The target is an N-acetyltransferase from Bacillota: MIITTSRWYQDLDVCKQVDNRDKPYDTELLHSMYDYLCAHGDCYYIEYNGVLVGDVSLRDSGEIAIVICKEYQNKHIGRRCVIDMLKLAKEKEMAKVTANIYSFNAQSRRMFLSVGFRQTDEEWYEYAL

The starting binder is an antibody Fv: VH: QVQLVQSGAEVKKPGASVKVSCKAFGYTSTSDKIHWVRQAPGQGLEWVGWIKPKSGETRYAQKFQGRVTMTRDTSISTAYMELSRLRSDDTAVYYCARVFYKKGELKESWGQGTMVTVSS VL: DIQMTQSPSSVSASVGDRVTIACQASQYVFYYVNWYQQRPGKAPQLLIYAASKLYSGVPSRFSGSGSGTDFTLTINSLQPEDFATYYCQQEFSAPETFGGGTKLEIK

Co-folded model of the target and the binder:
Amino acid sequence: MIITTSRWYQDLDVCKQVDNRDKPYDTELLHSMYDYLCAHGDCYYIEYNGVLVGDVSLRDSGEIAIVICKEYQNKHIGRRCVIDMLKLAKEKEMAKVTANIYSFNAQSRRMFLSVGFRQTDEEWYEYAL
Amino acid sequence: QVQLVQSGAEVKKPGASVKVSCKAFGYTSTSDKIHWVRQAPGQGLEWVGWIKPKSGETRYAQKFQGRVTMTRDTSISTAYMELSRLRSDDTAVYYCARVFYKKGELKESWGQGTMVTVSS
Amino acid sequence: DIQMTQSPSSVSASVGDRVTIACQASQYVFYYVNWYQQRPGKAPQLLIYAASKLYSGVPSRFSGSGSGTDFTLTINSLQPEDFATYYCQQEFSAPETFGGGTKLEIK
């Protein structure tokens, strides 16, 4: 179910936004990435109207990351998922959540700011719990 | 803050097994991992594996698959690494390291090391 | 398995010097690289995690950089206590392999 449905990592615009990467992810890299996220925190697929559209993770460090496939961006899905991850972080008794957002990724920056994150460095954002 | 306390040095013959203990002071959380790393005399560091004390989940380096077993007893905050069918090239100092996050901050503590000598 | 190729294997330097140690991963590891210092007879100590984040209590003369496959540890203005062996480690994919080490010796 998991790796073959992660089509969003085949979109070069998404790869650039998420990891500043100019190549799509191959199957081996995707396996390793999901293995890492599961070993170092919580990782979830995002489902919208029965369709898998991305993933979101909350690392044990409190770092959050979210990826939404291009066709489903700008539908407030990311905002909702980030808010859900803030609830999870609070349940885990974390003091804050952080996000690394590349300076060229204006869409992601706007979404995290709208949730209430504050910029603490050029590419780093925090939400105090 | 408190250093992890490992069991004492062991001398073993080829073909035997060794079980090293690592007492990790403090509470167990979902972020806790106990890593095992070894270092042969005069050599570099070699990752053996980790265990998550809360769930019991493990990951081992392929080279040790089938010979290593990592376990824990959460009631006494102790992790164990057992290595079987010992060979002379298993002679090394075996370290445990606790890695966890406390309120989003990384904490890492190492044990003092356990010398395991395998000789005929 | 991801190999971590560390260079140089040894370096001779004087107190006050700036030293740069390189580490290259055989596969993409994002920024999941740690740097350790090990003094003779002692357990390793974490210096840098996530490629560039300074571990608590580590002097600011230590810094790390890199992402993907190429990583660097820099030590500015060497102090007598910095003469030790340094290891990089990737923690992205099991086995969480270490580099071969760089022995930093006093000139």

Numbering is sequential along each chain. Binder residues carry the prefix VH or VL, and all others belong to the target. Changes in binding are judged from computed structures of the complex, so neither contacts nor outcomes are laboratory measurements.

One part of the site is a helical surface, where VL Phe92 lies against Leu29, Ser32, Met33 and Tyr36, and VH Trp50 and VH Lys52 meet Ala39. The other is a more polar stretch of strand and loop, where VH Tyr101 rests on Asp60 and Ser61 and VL Tyr32 hydrogen-bonds to target Arg59. Each variant is compared with the reference, the best design so far, which is initially the starting Fv.

## Variant 1: VH Ser31Thr and VL Tyr31Arg

Combining VH Ser31Thr with VL Tyr31Arg gives a better predicted binder, and both substitutions enter the reference. VH Thr31 sits against Asp60 as the serine does. VL Arg31 replaces a hydrogen bond to Glu63 with a salt bridge, though it also comes near the positive charge of target Arg59. The new ion pair plausibly outweighs that repulsion, but neither substitution is tested alone.

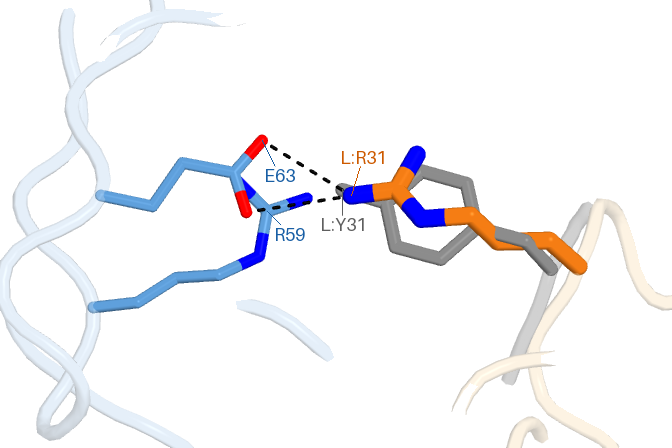
VL Tyr31Arg, with the old side chain in gray, the new one in orange, and target Arg59 and Glu63 in blue. Dashes in these pictures mark polar contacts in a single prediction; the text follows the consensus of the predictions, so the two can differ.

## Variant 2: VL Tyr28Thr

VL Tyr28Thr leaves predicted binding about the same and is not kept. The tyrosine leans on Leu29, which the shorter threonine hardly reaches, so this contact seems to contribute little.

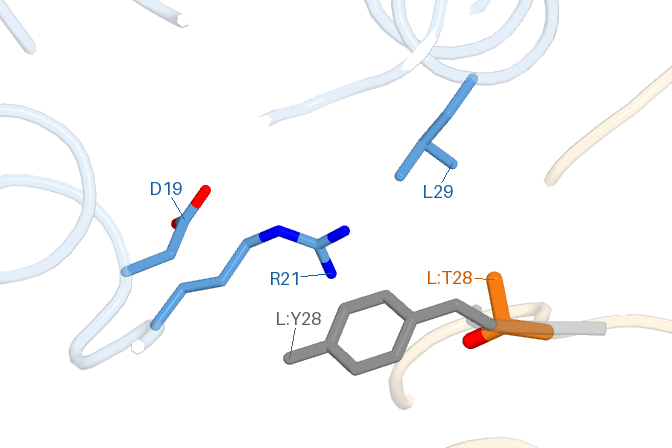
VL Tyr28Thr with target Asp19, Arg21 and Leu29.

## Variant 3: VH Gly104Asn

VH Gly104Asn, in CDR-H3, is expected to enhance affinity and joins the reference. Glycine only grazes Ser61, whereas asparagine hydrogen-bonds to the backbone of Ser61, Ala95 and Lys96 and also packs against Lys96. An amide can both donate and accept hydrogen bonds, which probably suits it to bridging these two segments of target backbone.

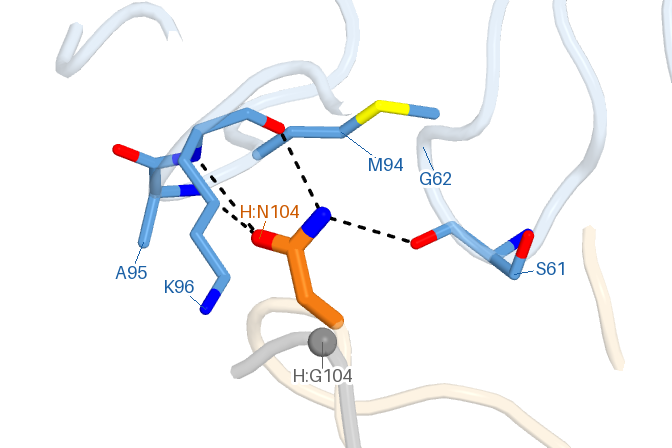
VH Gly104Asn with target Ser61, Gly62, Met94, Ala95 and Lys96.

## Variant 4: VL Ser93Lys

Predicted binding is essentially unchanged by VL Ser93Lys, and the reference stands. In CDR-L3, a marginal contact with Ser32 gives way to a salt bridge with Glu28. The cost of desolvating and ordering a flexible lysine may cancel the attraction.

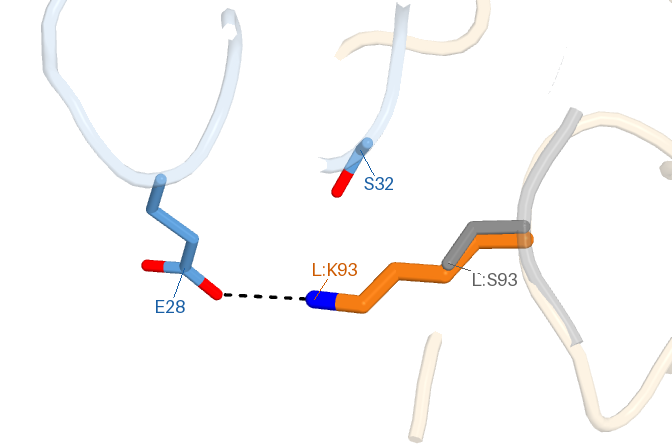
VL Ser93Lys with target Glu28 and Ser32.

## Variant 5: VH Tyr101Gln

With VH Tyr101Gln the Fv is a poorer predicted binder, so tyrosine stays. Both side chains contact Asp60 and Ser61 from CDR-H3, so the contacts alone do not explain the loss. A broad, rigid ring may cover this loop better than a flexible glutamine.

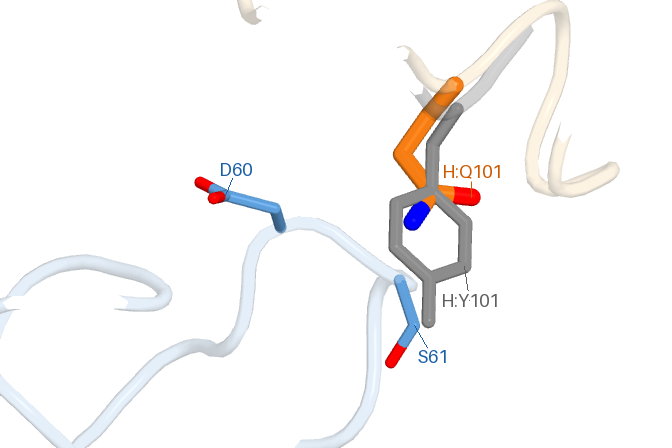
VH Tyr101Gln with target Asp60 and Ser61.

## Variant 6: VH Lys33Phe and VL Ala94Val

Together, VH Lys33Phe and VL Ala94Val improve predicted binding, and both are carried forward. In CDR-H1, the lysine's hydrogen bonds to His40 and the Ala39 backbone are traded for a phenyl ring lying against His40. VL Val94 just reaches Asp35, where alanine has no stable contact. Ring packing may serve this spot better than a charge that is costly to desolvate, although the gain cannot be assigned to either substitution.

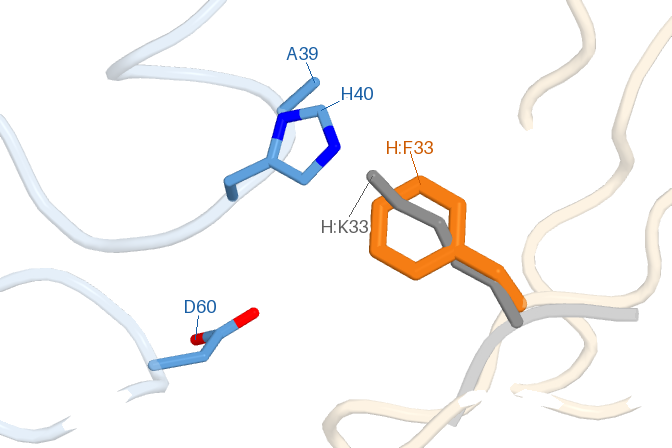
VH Lys33Phe with target Ala39, His40 and Asp60.

## Variant 7: VH Lys103Gly and VL Phe30Ser

The pair VH Lys103Gly and VL Phe30Ser has little effect on expected affinity and is not adopted. VH Gly103 gives up packing against Ala95 and only brushes Asp60. VL Ser30 loses the phenylalanine's contacts with Asp19, Tyr25 and Leu29, while VL Tyr28 gains packing and a hydrogen bond with Asp19. That neighbor may compensate, or the lost contacts may be worth little.

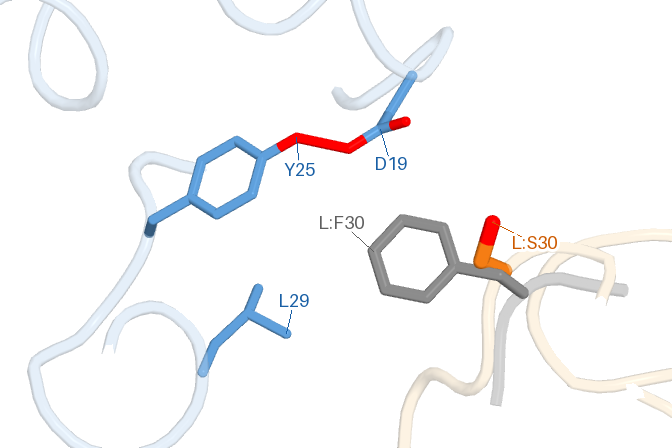
VL Phe30Ser with target Asp19, Tyr25 and Leu29.

## Variant 8: VH Asn104Phe

VH Asn104Phe is expected to reduce affinity, and the reference keeps asparagine. The ring spreads over Ser61, Gly62, Lys96 and Thr98 but cannot make the amide's hydrogen bonds to the backbone. Elsewhere, VH Lys103 loses its contact with Ala95, and VL Arg31 gains a hydrogen bond to Asn100. Broader packing appears to be a poor exchange for well-placed polar bonds here.

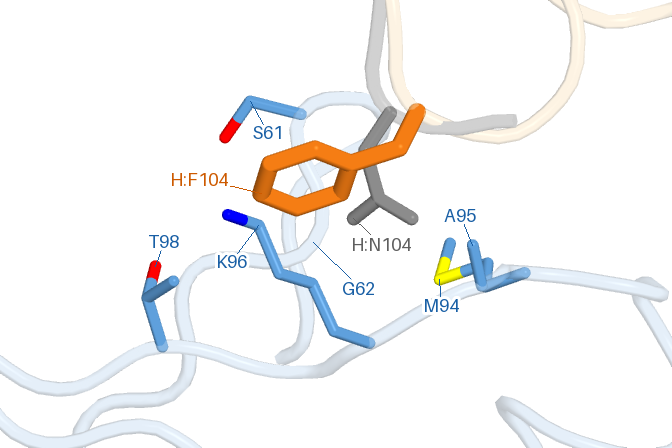
VH Asn104Phe with target Ser61, Gly62, Met94, Ala95, Lys96 and Thr98.

## Variant 9: VH Thr31Asn

VH Thr31Asn yields a comparable predicted binder, so threonine remains. Serine, threonine and asparagine all sit against Asp60 from this CDR-H1 position, which suggests that several small polar side chains fit.

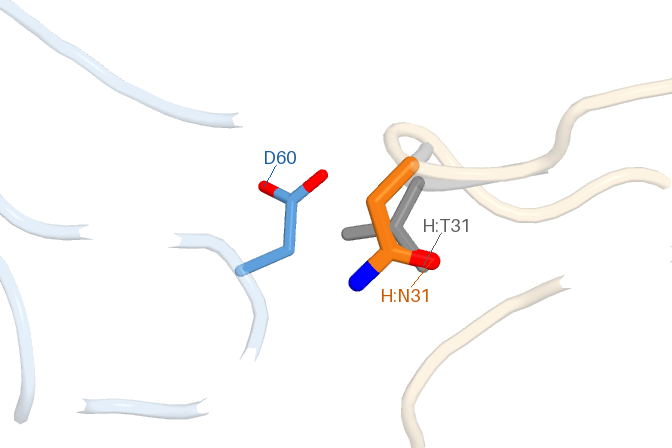
VH Thr31Asn with target Asp60.

## Variant 10: VH Lys103Tyr

Predicted binding holds roughly steady with VH Lys103Tyr, which is set aside. Lysine packs against Ala95, while tyrosine only skims Glu93 and Ala95. As in variant 7, close contact from this CDR-H3 position looks dispensable.

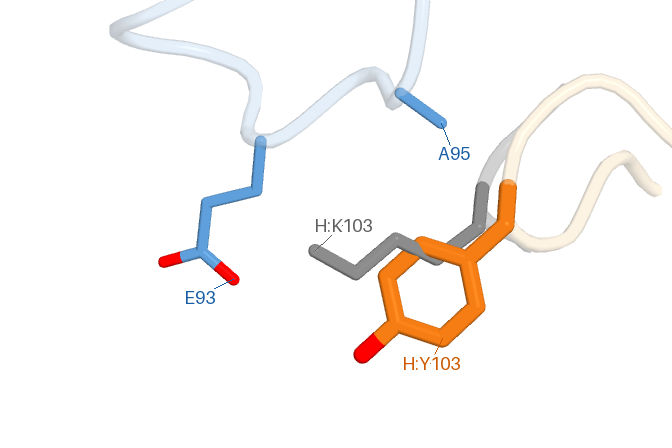
VH Lys103Tyr with target Glu93 and Ala95.

## Variant 11: VH Tyr101His

VH Tyr101His is expected to leave affinity much as it is, and the reference retains tyrosine. Histidine preserves the packing against Asp60 and Ser61. Glutamine has the same partners yet fares worse, so a flat aromatic ring is probably the useful feature.

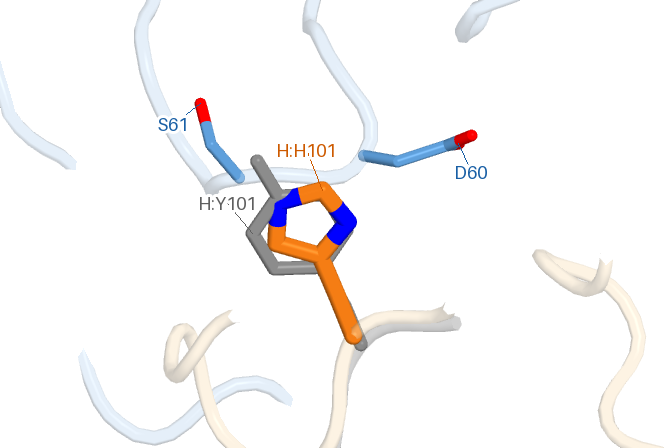
VH Tyr101His with target Asp60 and Ser61.

## Variant 12: VL Val94Lys

VL Val94Lys makes no clear difference to predicted binding and is not carried forward. Like valine, lysine makes only glancing contact with Asp35, and no salt bridge forms despite the opposite charges.

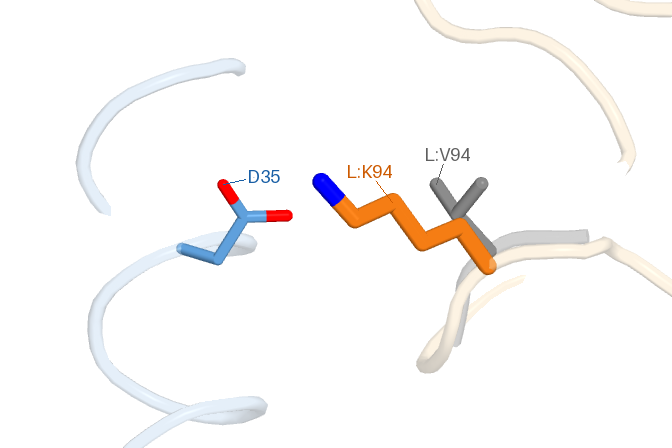
VL Val94Lys with target Asp35.

## Variant 13: VH Phe33Trp and VH Tyr101Asn

When VH Phe33Trp is paired with VH Tyr101Asn, predicted binding is reduced, and neither is kept. The larger tryptophan reaches Ala39 as well as His40, but asparagine retains little of the tyrosine's contact with Asp60 and Ser61. Loss of the ring at VH 101 would be consistent with variants 5 and 11, though the tryptophan's own effect is unknown.

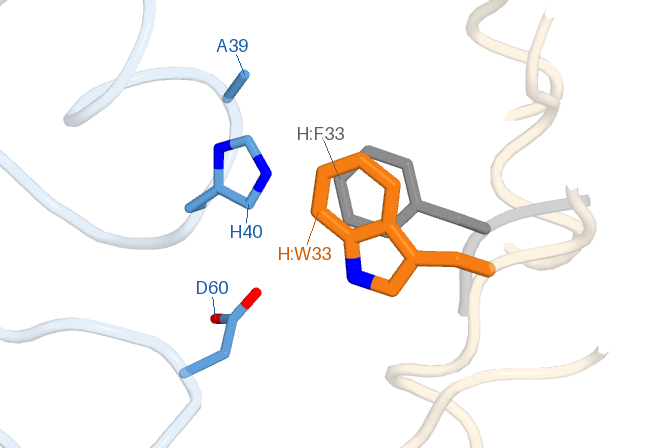
VH Phe33Trp with target Ala39, His40 and Asp60.

## Variant 14: VH Phe33Val and VH Asn104Ser

VH Phe33Val with VH Asn104Ser makes a poorer predicted binder, leaving the reference as it is. Valine loses the contact with His40. Serine still bonds to the backbone of Ala95 and Lys96, but not to Ser61. The losses extend to VH Trp50 against Ala39, VH Lys103 against Ala95, and a salt bridge from VH Arg59 to Asp35. Shortening both side chains may loosen the seating of VH, but their effects cannot be separated.

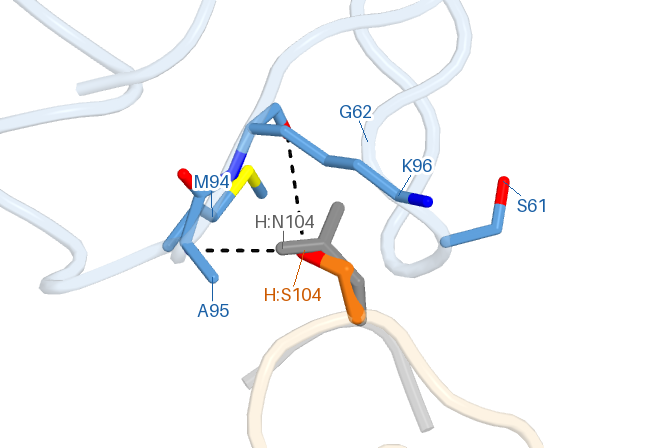
VH Asn104Ser with target Ser61, Gly62, Met94, Ala95 and Lys96.

## Variant 15: VH Lys103Gly and VH Glu108Ala

With VH Lys103Gly and VH Glu108Ala, predicted binding is about level, and neither is retained. Glycine again exchanges packing against Ala95 for a faint contact with Asp60. Neither glutamate nor alanine at VH 108 engages the target consistently.

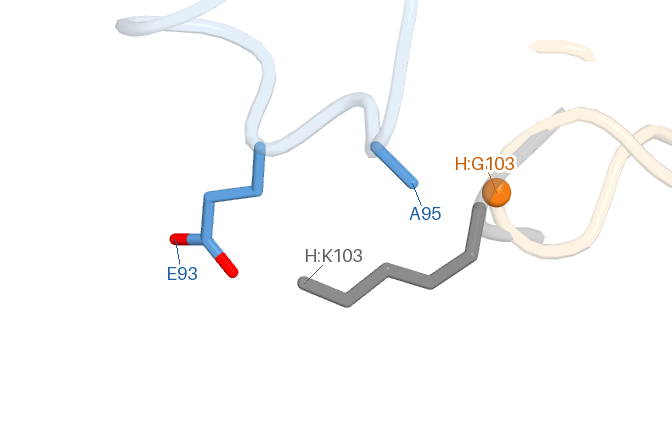
VH Lys103Gly with target Glu93 and Ala95.

## The resulting design

The best design overall is variant 6, a far better predicted binder than the starting Fv, with a confidently modelled interface. It carries VH Ser31Thr, VH Lys33Phe, VH Gly104Asn, VL Tyr31Arg and VL Ala94Val.

Its sequence is: VH: QVQLVQSGAEVKKPGASVKVSCKAFGYTSTTDFIHWVRQAPGQGLEWVGWIKPKSGETRYAQKFQGRVTMTRDTSISTAYMELSRLRSDDTAVYYCARVFYKKNELKESWGQGTMVTVSS VL: DIQMTQSPSSVSASVGDRVTIACQASQYVFRYVNWYQQRPGKAPQLLIYAASKLYSGVPSRFSGSGSGTDFTLTINSLQPEDFATYYCQQEFSVPETFGGGTKLEIK

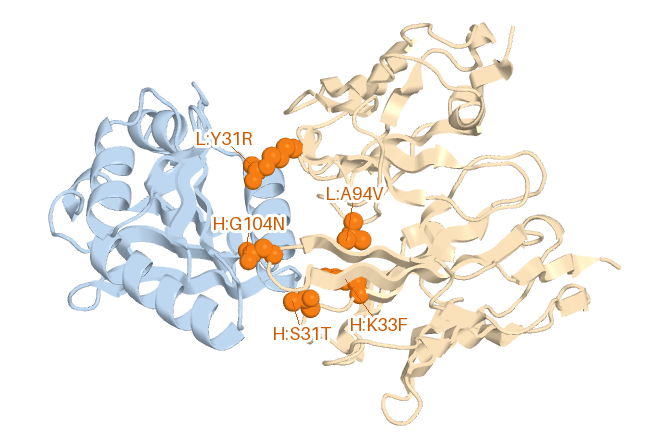
The final complex, with the target in pale blue, the binder in pale orange, and side chains that differ from the start as orange spheres.

## What the target wants

The clearest preferences lie in CDR-H3. The predictions favor asparagine at VH 104, bonding to the backbone of Ser61, Ala95 and Lys96, and tyrosine or histidine at VH 101, covering Asp60 and Ser61. They also favor designs with phenylalanine at VH 33 against His40 and arginine at VL 31 opposite Glu63, although that evidence comes from paired substitutions.

VL Phe92 and VL Tyr32 on the helical surface, VH Trp50 and VH Lys52 at Ala39, and VH Arg59 at Asp35 supply much of the remaining interface, but their preferences are untested. VH 31, VH 103, VH 108, VL 28, VL 30, VL 93 and VL 94 tolerate the changes tried, and adding lysine near Glu28 or Asp35 brings no predicted gain. The predictions argue against a bulky hydrophobic ring at VH 104, a non-aromatic amide at VH 101, and shrinking VH 33 and VH 104 together.